The target was an Xcc1710-like domain-containing protein from Pseudomonadota.

Target sequence: MKLHQTPRPTIPLITGFGDGYLQIGERRVTRSVLIGPGVLREDWGRSALAQLTSDDFADIVAMQVQILLLGTGPNQQFPHPSLLRTLIAAGIGVEVMDTLAAARTYNILVAEGRAVAAALLLPDAAP

Starting nanobody, numbered sequentially along the chain: QVQLAETGGGLVQPGGARTLSCAASESISGFNAIGWYRQAPGKPRELVAEIDSDGSKEYGDSLKGRFTISRDNAANTVNLQMNNLAPEDTALYYCNAIIYEGSRLRFYWGQGTQVTVSS

A model of the two together, with the target as the first chain:
Amino acid sequence: MKLHQTPRPTIPLITGFGDGYLQIGERRVTRSVLIGPGVLREDWGRSALAQLTSDDFADIVAMQVQILLLGTGPNQQFPHPSLLRTLIAAGIGVEVMDTLAAARTYNILVAEGRAVAAALLLPDAAP
Amino acid sequence: QVQLAETGGGLVQPGGARTLSCAASESISGFNAIGWYRQAPGKPRELVAEIDSDGSKEYGDSLKGRFTISRDNAANTVNLQMNNLAPEDTALYYCNAIIYEGSRLRFYWGQGTQVTVSS
Repeated sequence: MKLHQTPRPTIPLITGFGDGYLQIGERRVTRSVLIGPGVLREDWGRSALAQLTSDDFADIVAMQVQILLLGTGPNQQFPHPSLLRTLIAAGIGVEVMDTLAAARTYNILVAEGRAVAAALLLPDAAP
Repeated sequence: QVQLAETGGGLVQPGGARTLSCAASESISGFNAIGWYRQAPGKPRELVAEIDSDGSKEYGDSLKGRFTISRDNAANTVNLQMNNLAPEDTALYYCNAIIYEGSRLRFYWGQGTQVTVSS
């Protein structure tokens, strides 16, 4: 019988915040991003909450997180619950805040060892 | 803490009808949404019907036209009228309430009521 250790997923951290971008490790991210255990998706979502659909959240169920932090851009905006239906059906908690607050909260929860994802909206990049 | 209690489940023949009712322990007029989900054995929980604070209704993709959701704010209840039931409608039906409390989206579930459609 071989003893087998399952590797722990890499958990990205947000290391910097700037005008129109987030620093995630060595990457400067200027577009909306999904992060969590073993996940960094720079092709996630859209530039604004009004452009999202429930399909944008479907992959989060597979991440097996307890909570999603939804950063809605420069200002907090409360989506209609229909946007979050797949998360509701799966019993995943959601906290809604502006993107910068969500980013700071994400780092805190990761440091506490919580199973958390963050979906962080960034408006289209300024010139 | 919101508590939800479902009634109206049971056995029904194919083609039959049934009304489910959900009573809430708090005023439903303040909820962001209230409605029904269902779960058949071995399947994920799926939306059946939902009504939001503005009265807008949404139904699961395959259920439109057969099921009708309504709410009674004075009685503090939400009802699901199910018509032309088929064996594939057999499931545990859950009442669900959705409320933003500060930054947190809170959701509450009832214990469920079984609807069984004989083949």

All structures and binding changes here were predicted by computer, not measured.

Under E50D, the nanobody's predicted affinity fell below that of the starting design, which served as the reference. E50, in CDR2, had formed a salt bridge with the target's R85, whereas the mutant could not be placed on the target with confidence. Aspartate keeps the charge but is one carbon shorter, so reach may have been the problem.

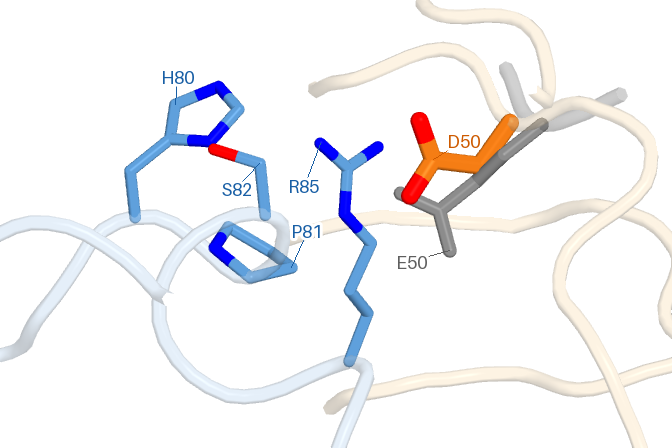
E50D near the target's H80, P81, S82 and R85, with the old side chain gray, the new one orange and target residues blue. Here and below, any dashes link polar atoms that lie close in one sampled model; a bond that most other predictions lack is treated as absent in the text.

One would expect the G102E mutant to bind more weakly than the reference. G102, in CDR3, had only grazed the target's F78, and glutamate left the binding arrangement uncertain. So faint a contact explains little, though the loop may have relied on glycine's flexibility.

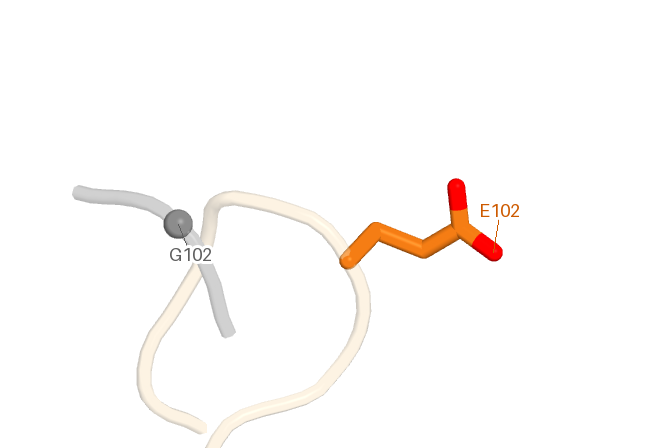
G102E laid onto the reference's pose, with no target residue close enough to be drawn.

Relative to the reference, R104Y seemed to disfavor complex formation in the model. R104, also in CDR3, had lain against the target's E95 and formed a salt bridge with it. Tyrosine cannot supply that positive charge, which may be why no reliable complex emerged.

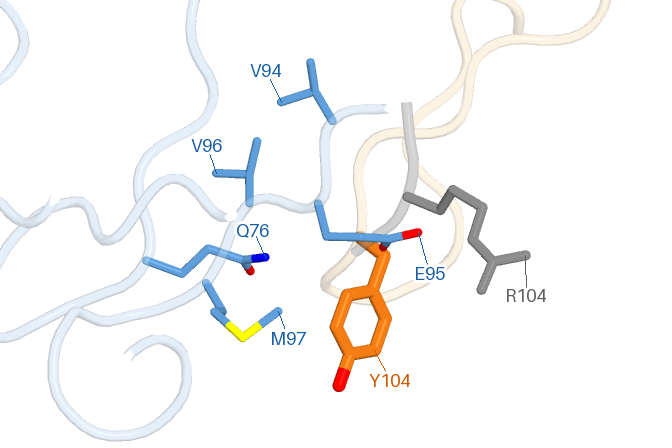
R104Y with the target's Q76, V94, E95, V96 and M97.

Grafting N32V and R104Y together onto the reference left its predicted grip about the same. In CDR1, valine settled against the target's P81, which asparagine had only brushed. Y104 rested on the target's V94 and E95 without the salt bridge. Elsewhere, the binder's Y37 gained a hydrogen bond to R85, while its Y100 lost one to the target's P79 backbone. Since R104Y alone had fared worse, V32 apparently compensated, perhaps through nonpolar contact with the proline. Neither substitution was kept.

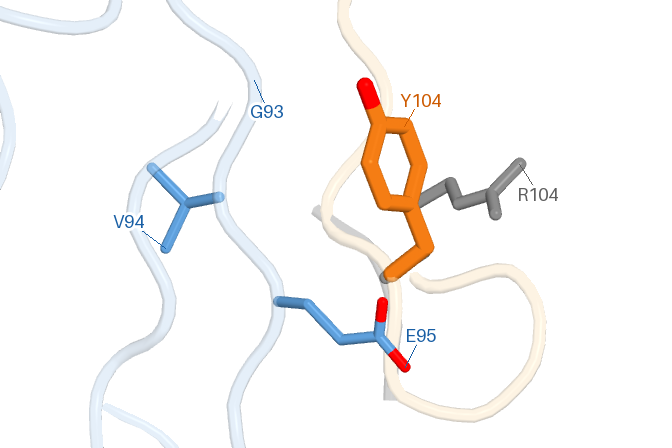
R104Y in the double mutant, with the target's G93, V94 and E95.

Next came the Y100L mutant, which underperformed the reference in predicted binding by a wide margin. This CDR3 tyrosine had leaned on the target's F78 and hydrogen-bonded to the backbone of P79. Leucine is hydrophobic but has neither ring nor hydroxyl, and the model found no convincing way to dock it.

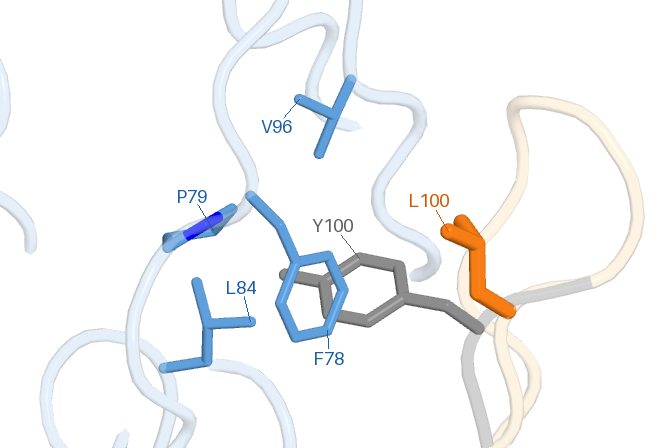
Y100L with the target's F78, P79, L84 and V96.

D52L versus the reference gave the reference a large advantage in computed binding. D52, in CDR2, had made a hydrogen bond with the target's H80. Leucine is similar in shape but its side chain cannot hydrogen-bond, and the mutant's position on the target was unresolved.

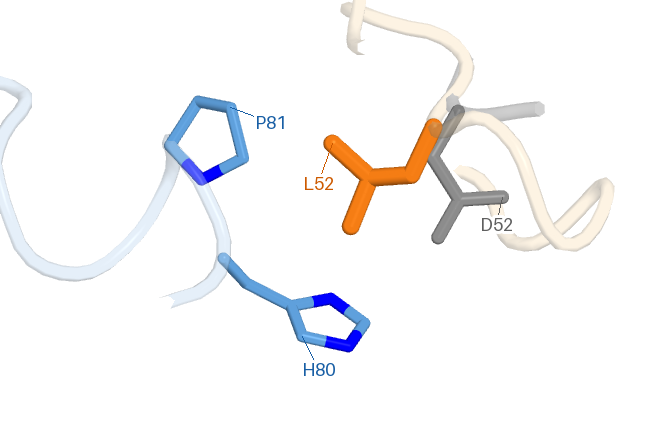
D52L with the target's H80 and P81.

With Y100S, predicted affinity dropped sharply, and no trustworthy complex was found. Serine retains a hydroxyl but holds it close to the main chain, probably too far from the target's P79, and offers little surface to F78.

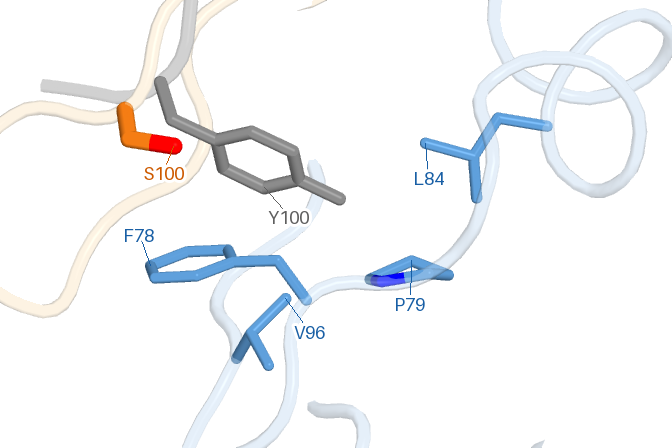
Y100S with the target's F78, P79, L84 and V96.

The D52A mutant would be expected to bind less tightly than the reference. It too lacked a dependable pose, though the penalty was milder than with leucine. Both substitutions removed the group that bonded to the target's H80, and leucine's nonpolar bulk may have added a further cost.

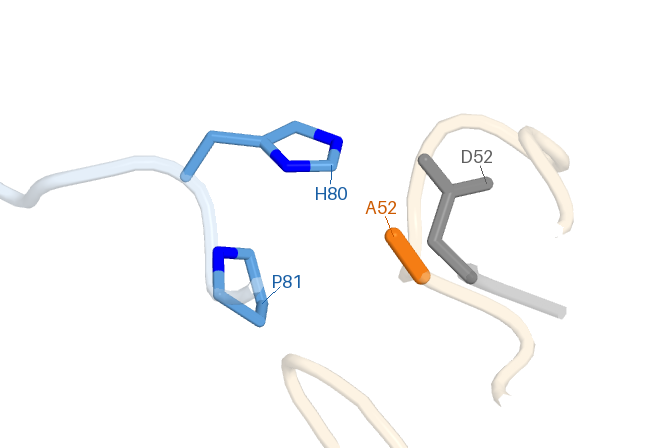
D52A with the target's H80 and P81.

Compared with the reference, I98T appeared to favor complex formation strongly in the prediction. I98, in CDR3, had touched the target's P81 and I88, and threonine retained the I88 contact. New contacts formed around it: the binder's N32 with P81, F107 with G93, and W109 with A89. Threonine is branched like isoleucine but smaller and more polar, so it may have let its neighbors settle closer. This mutant became the reference.

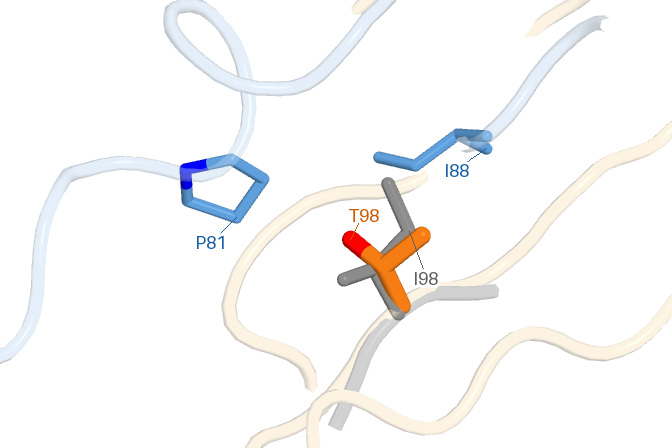
I98T with the target's P81 and I88.

Adding I28V and E58D together improved the modelled grip on the target. Position 28, in CDR1, made no lasting contact with either side chain. In CDR2, D58 preserved the salt bridge that E58 had made with the target's R85, so a shorter acid was tolerated here, unlike at position 50. The contacts did not explain the gain, and neither substitution could be credited alone. Both were carried into the new reference.

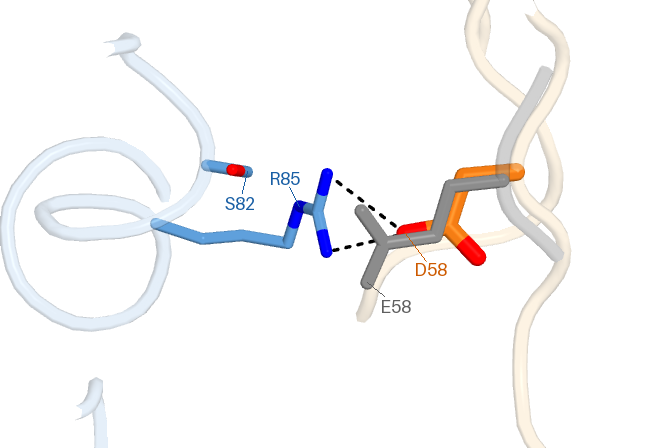
E58D with the target's S82 and R85.

A mutant carrying N96H and T98V fell far short of the reference in predicted binding. In CDR3, histidine pressed against the target's I88, which N96 had only skimmed. T98 touched both P81 and I88 in the current reference, but valine kept only P81. The binder's R45 also lost a hydrogen bond the reference made to the target's A89 backbone, and Y100 lost contact with P79. Crowding by histidine or removal of threonine's hydroxyl could have been responsible.

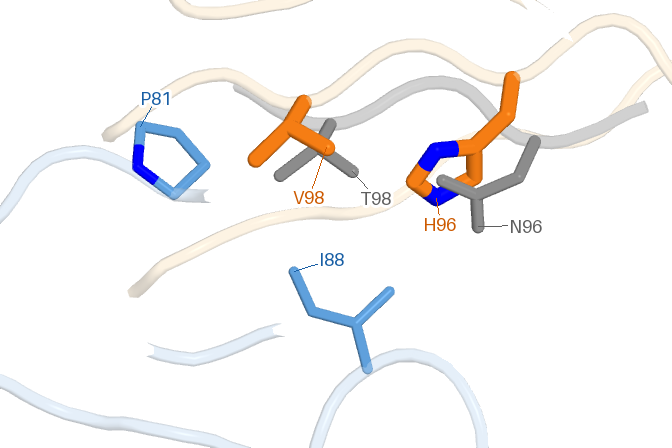
T98V and N96H with the target's P81 and I88.

F107L against the reference was roughly a tie in computed binding. The CDR3 phenylalanine had covered the target's I88, G91, I92 and G93. Leucine reached only I88 and G91, while the binder's Y37 picked up contact with I88. A smaller hydrophobic side chain apparently sufficed here, but the reference kept F107.

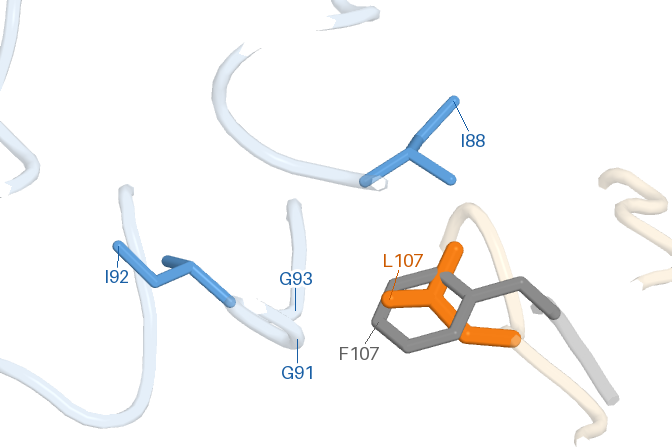
F107L with the target's I88, G91, I92 and G93.

Under N96F and G102W, predicted affinity moved steeply downward. F96 did not maintain even asparagine's light touch on the target's I88, and W102 merely skirted Q76 and F78, adding little over glycine. Meanwhile the binder's Y37 came away from R85, its F107 left G93, and its R45 lost the bond to A89. Either large ring might have disturbed the fit.

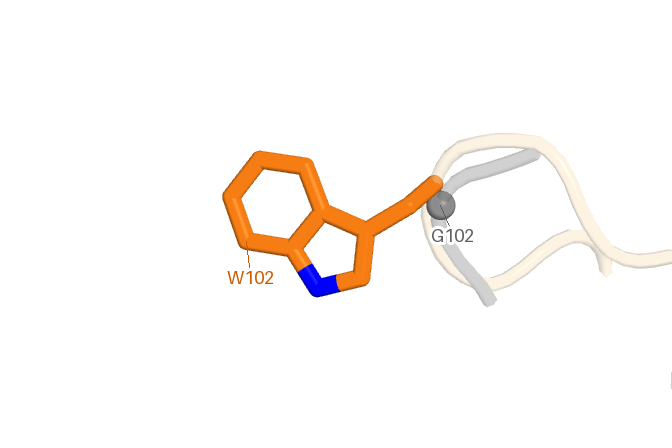
G102W, with no target residue close enough to be drawn.

One would expect the mutant combining Y100N and R104F to bind much more weakly than the reference. It gave up the tyrosine that met the target's F78 and P79 and the arginine that paired with E95, and it could not be docked reliably. Earlier single substitutions had been costly at each position, so both may have contributed.

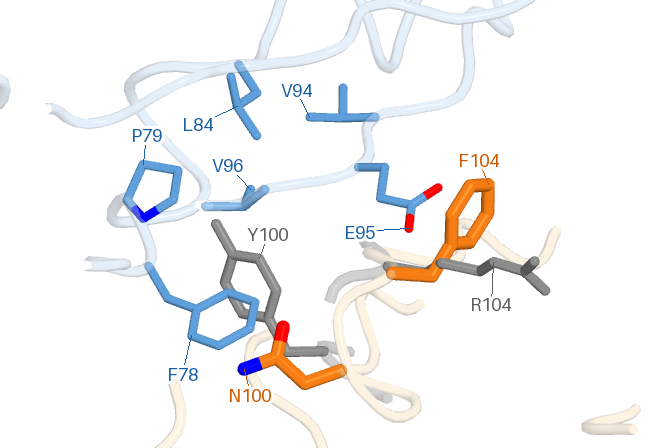
Y100N and R104F with the target's F78, P79, L84, V94, E95 and V96.

Relative to the reference, Y100K seemed to disfavor the modelled complex heavily. Lysine still reached the target's F78 but lost both the contact and the hydrogen bond with P79. The binder's L105 shifted from L84 toward F78 and P79, as if filling the space left by the ring. Its Y37 gained I88, but N32 lost P81 and R45 lost its bond to A89.

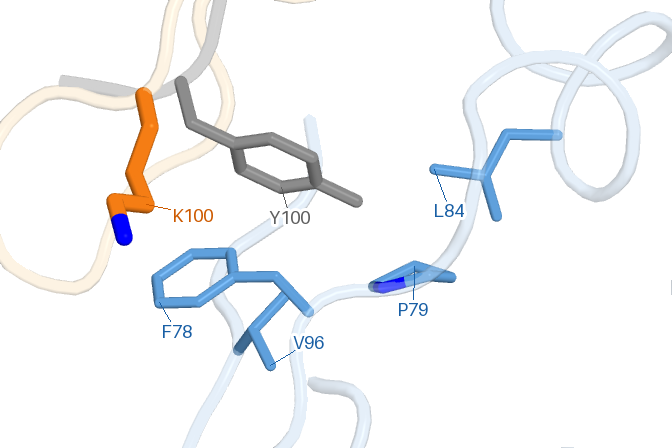
Y100K with the target's F78, P79, L84 and V96.

Grafting Y100V onto the reference greatly loosened its predicted grip. Valine likewise held the target's F78 but not P79. The binder's L105 again moved toward those residues, this time leaving both L84 and I88, while Y37 gained I88 and N32 lost P81. No replacement tried had matched tyrosine, suggesting that this site wanted a broad ring with a hydrogen-bond donor at its tip.

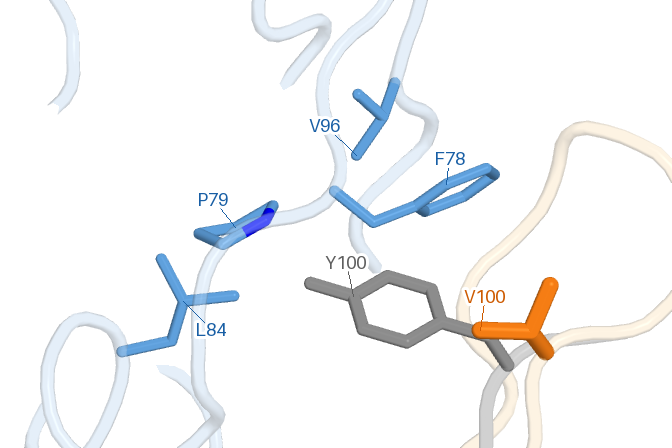
Y100V with the target's F78, P79, L84 and V96.

The binder carrying T98S trailed the reference badly in predicted binding. Serine kept the hydroxyl but made no stable contact where threonine had met the target's P81 and I88. The binder's D58 gained contact with R85, but Y37 lost it, N32 left P81, and R45 lost its bond to A89. Position 98 seemed to have a narrow size tolerance, with isoleucine perhaps too large and serine too small.

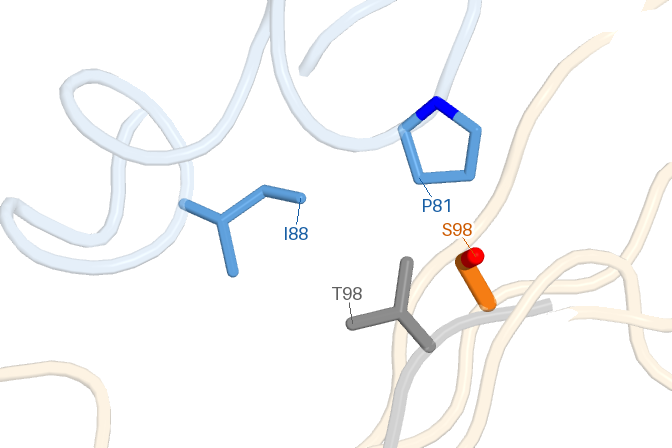
T98S with the target's P81 and I88.

A33T versus the reference gave the mutant the advantage in computed binding. Like alanine, the CDR1 threonine sat against the target's P81, and the binder's Y100 now reached that proline too. The extra bulk may have made a snugger pocket around it. The substitution was kept.

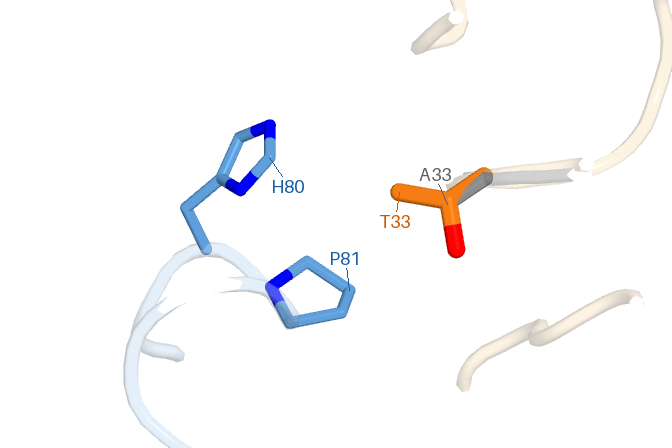
A33T with the target's H80 and P81.

That mutant was the best design overall. It carried I28V, A33T, E58D and I98T, had a confidently modelled interface, and was predicted to bind far better than the starting nanobody.

Final sequence: QVQLAETGGGLVQPGGARTLSCAASESVSGFNTIGWYRQAPGKPRELVAEIDSDGSKDYGDSLKGRFTISRDNAANTVNLQMNNLAPEDTALYYCNATIYEGSRLRFYWGQGTQVTVSS

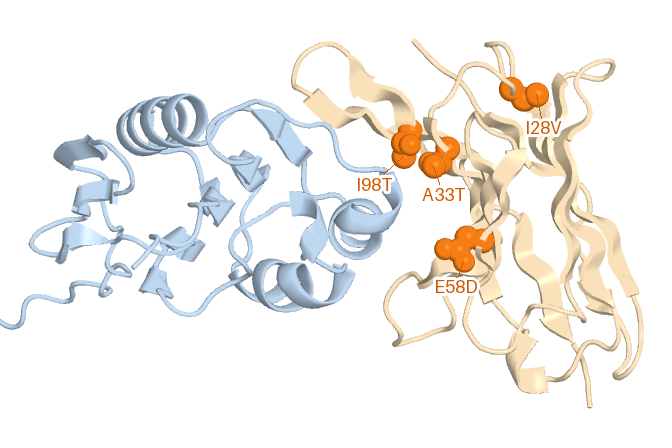
The final complex, with the target pale blue, the binder pale orange and side chains that differ from the start as orange spheres.

For this target, the predictions favored a close fit around P81 and I88, with threonine at binder positions 33 and 98. They favored tyrosine at 100 to cover the target's F78 and P79 and bond to its backbone, and aspartate at 52 to meet H80. The target's charges were best answered by glutamate at 50 and an acid at 58 for R85, and by arginine at 104 for E95.

The binder's S103 and L105, never varied, paired backbone to backbone with the target's V96 and V94, and framework residues Y37, R45, L47 and W109 supported the region around R85, I88 and A89. Position 107 accepted phenylalanine or leucine. The predictions argued against replacing Y100, shortening E50, making position 52 nonpolar, shrinking 98 to serine, or removing the charge at 104 without compensation. They also leaned toward keeping N96 and G102, although bulkier residues at 96 were tried only alongside other substitutions.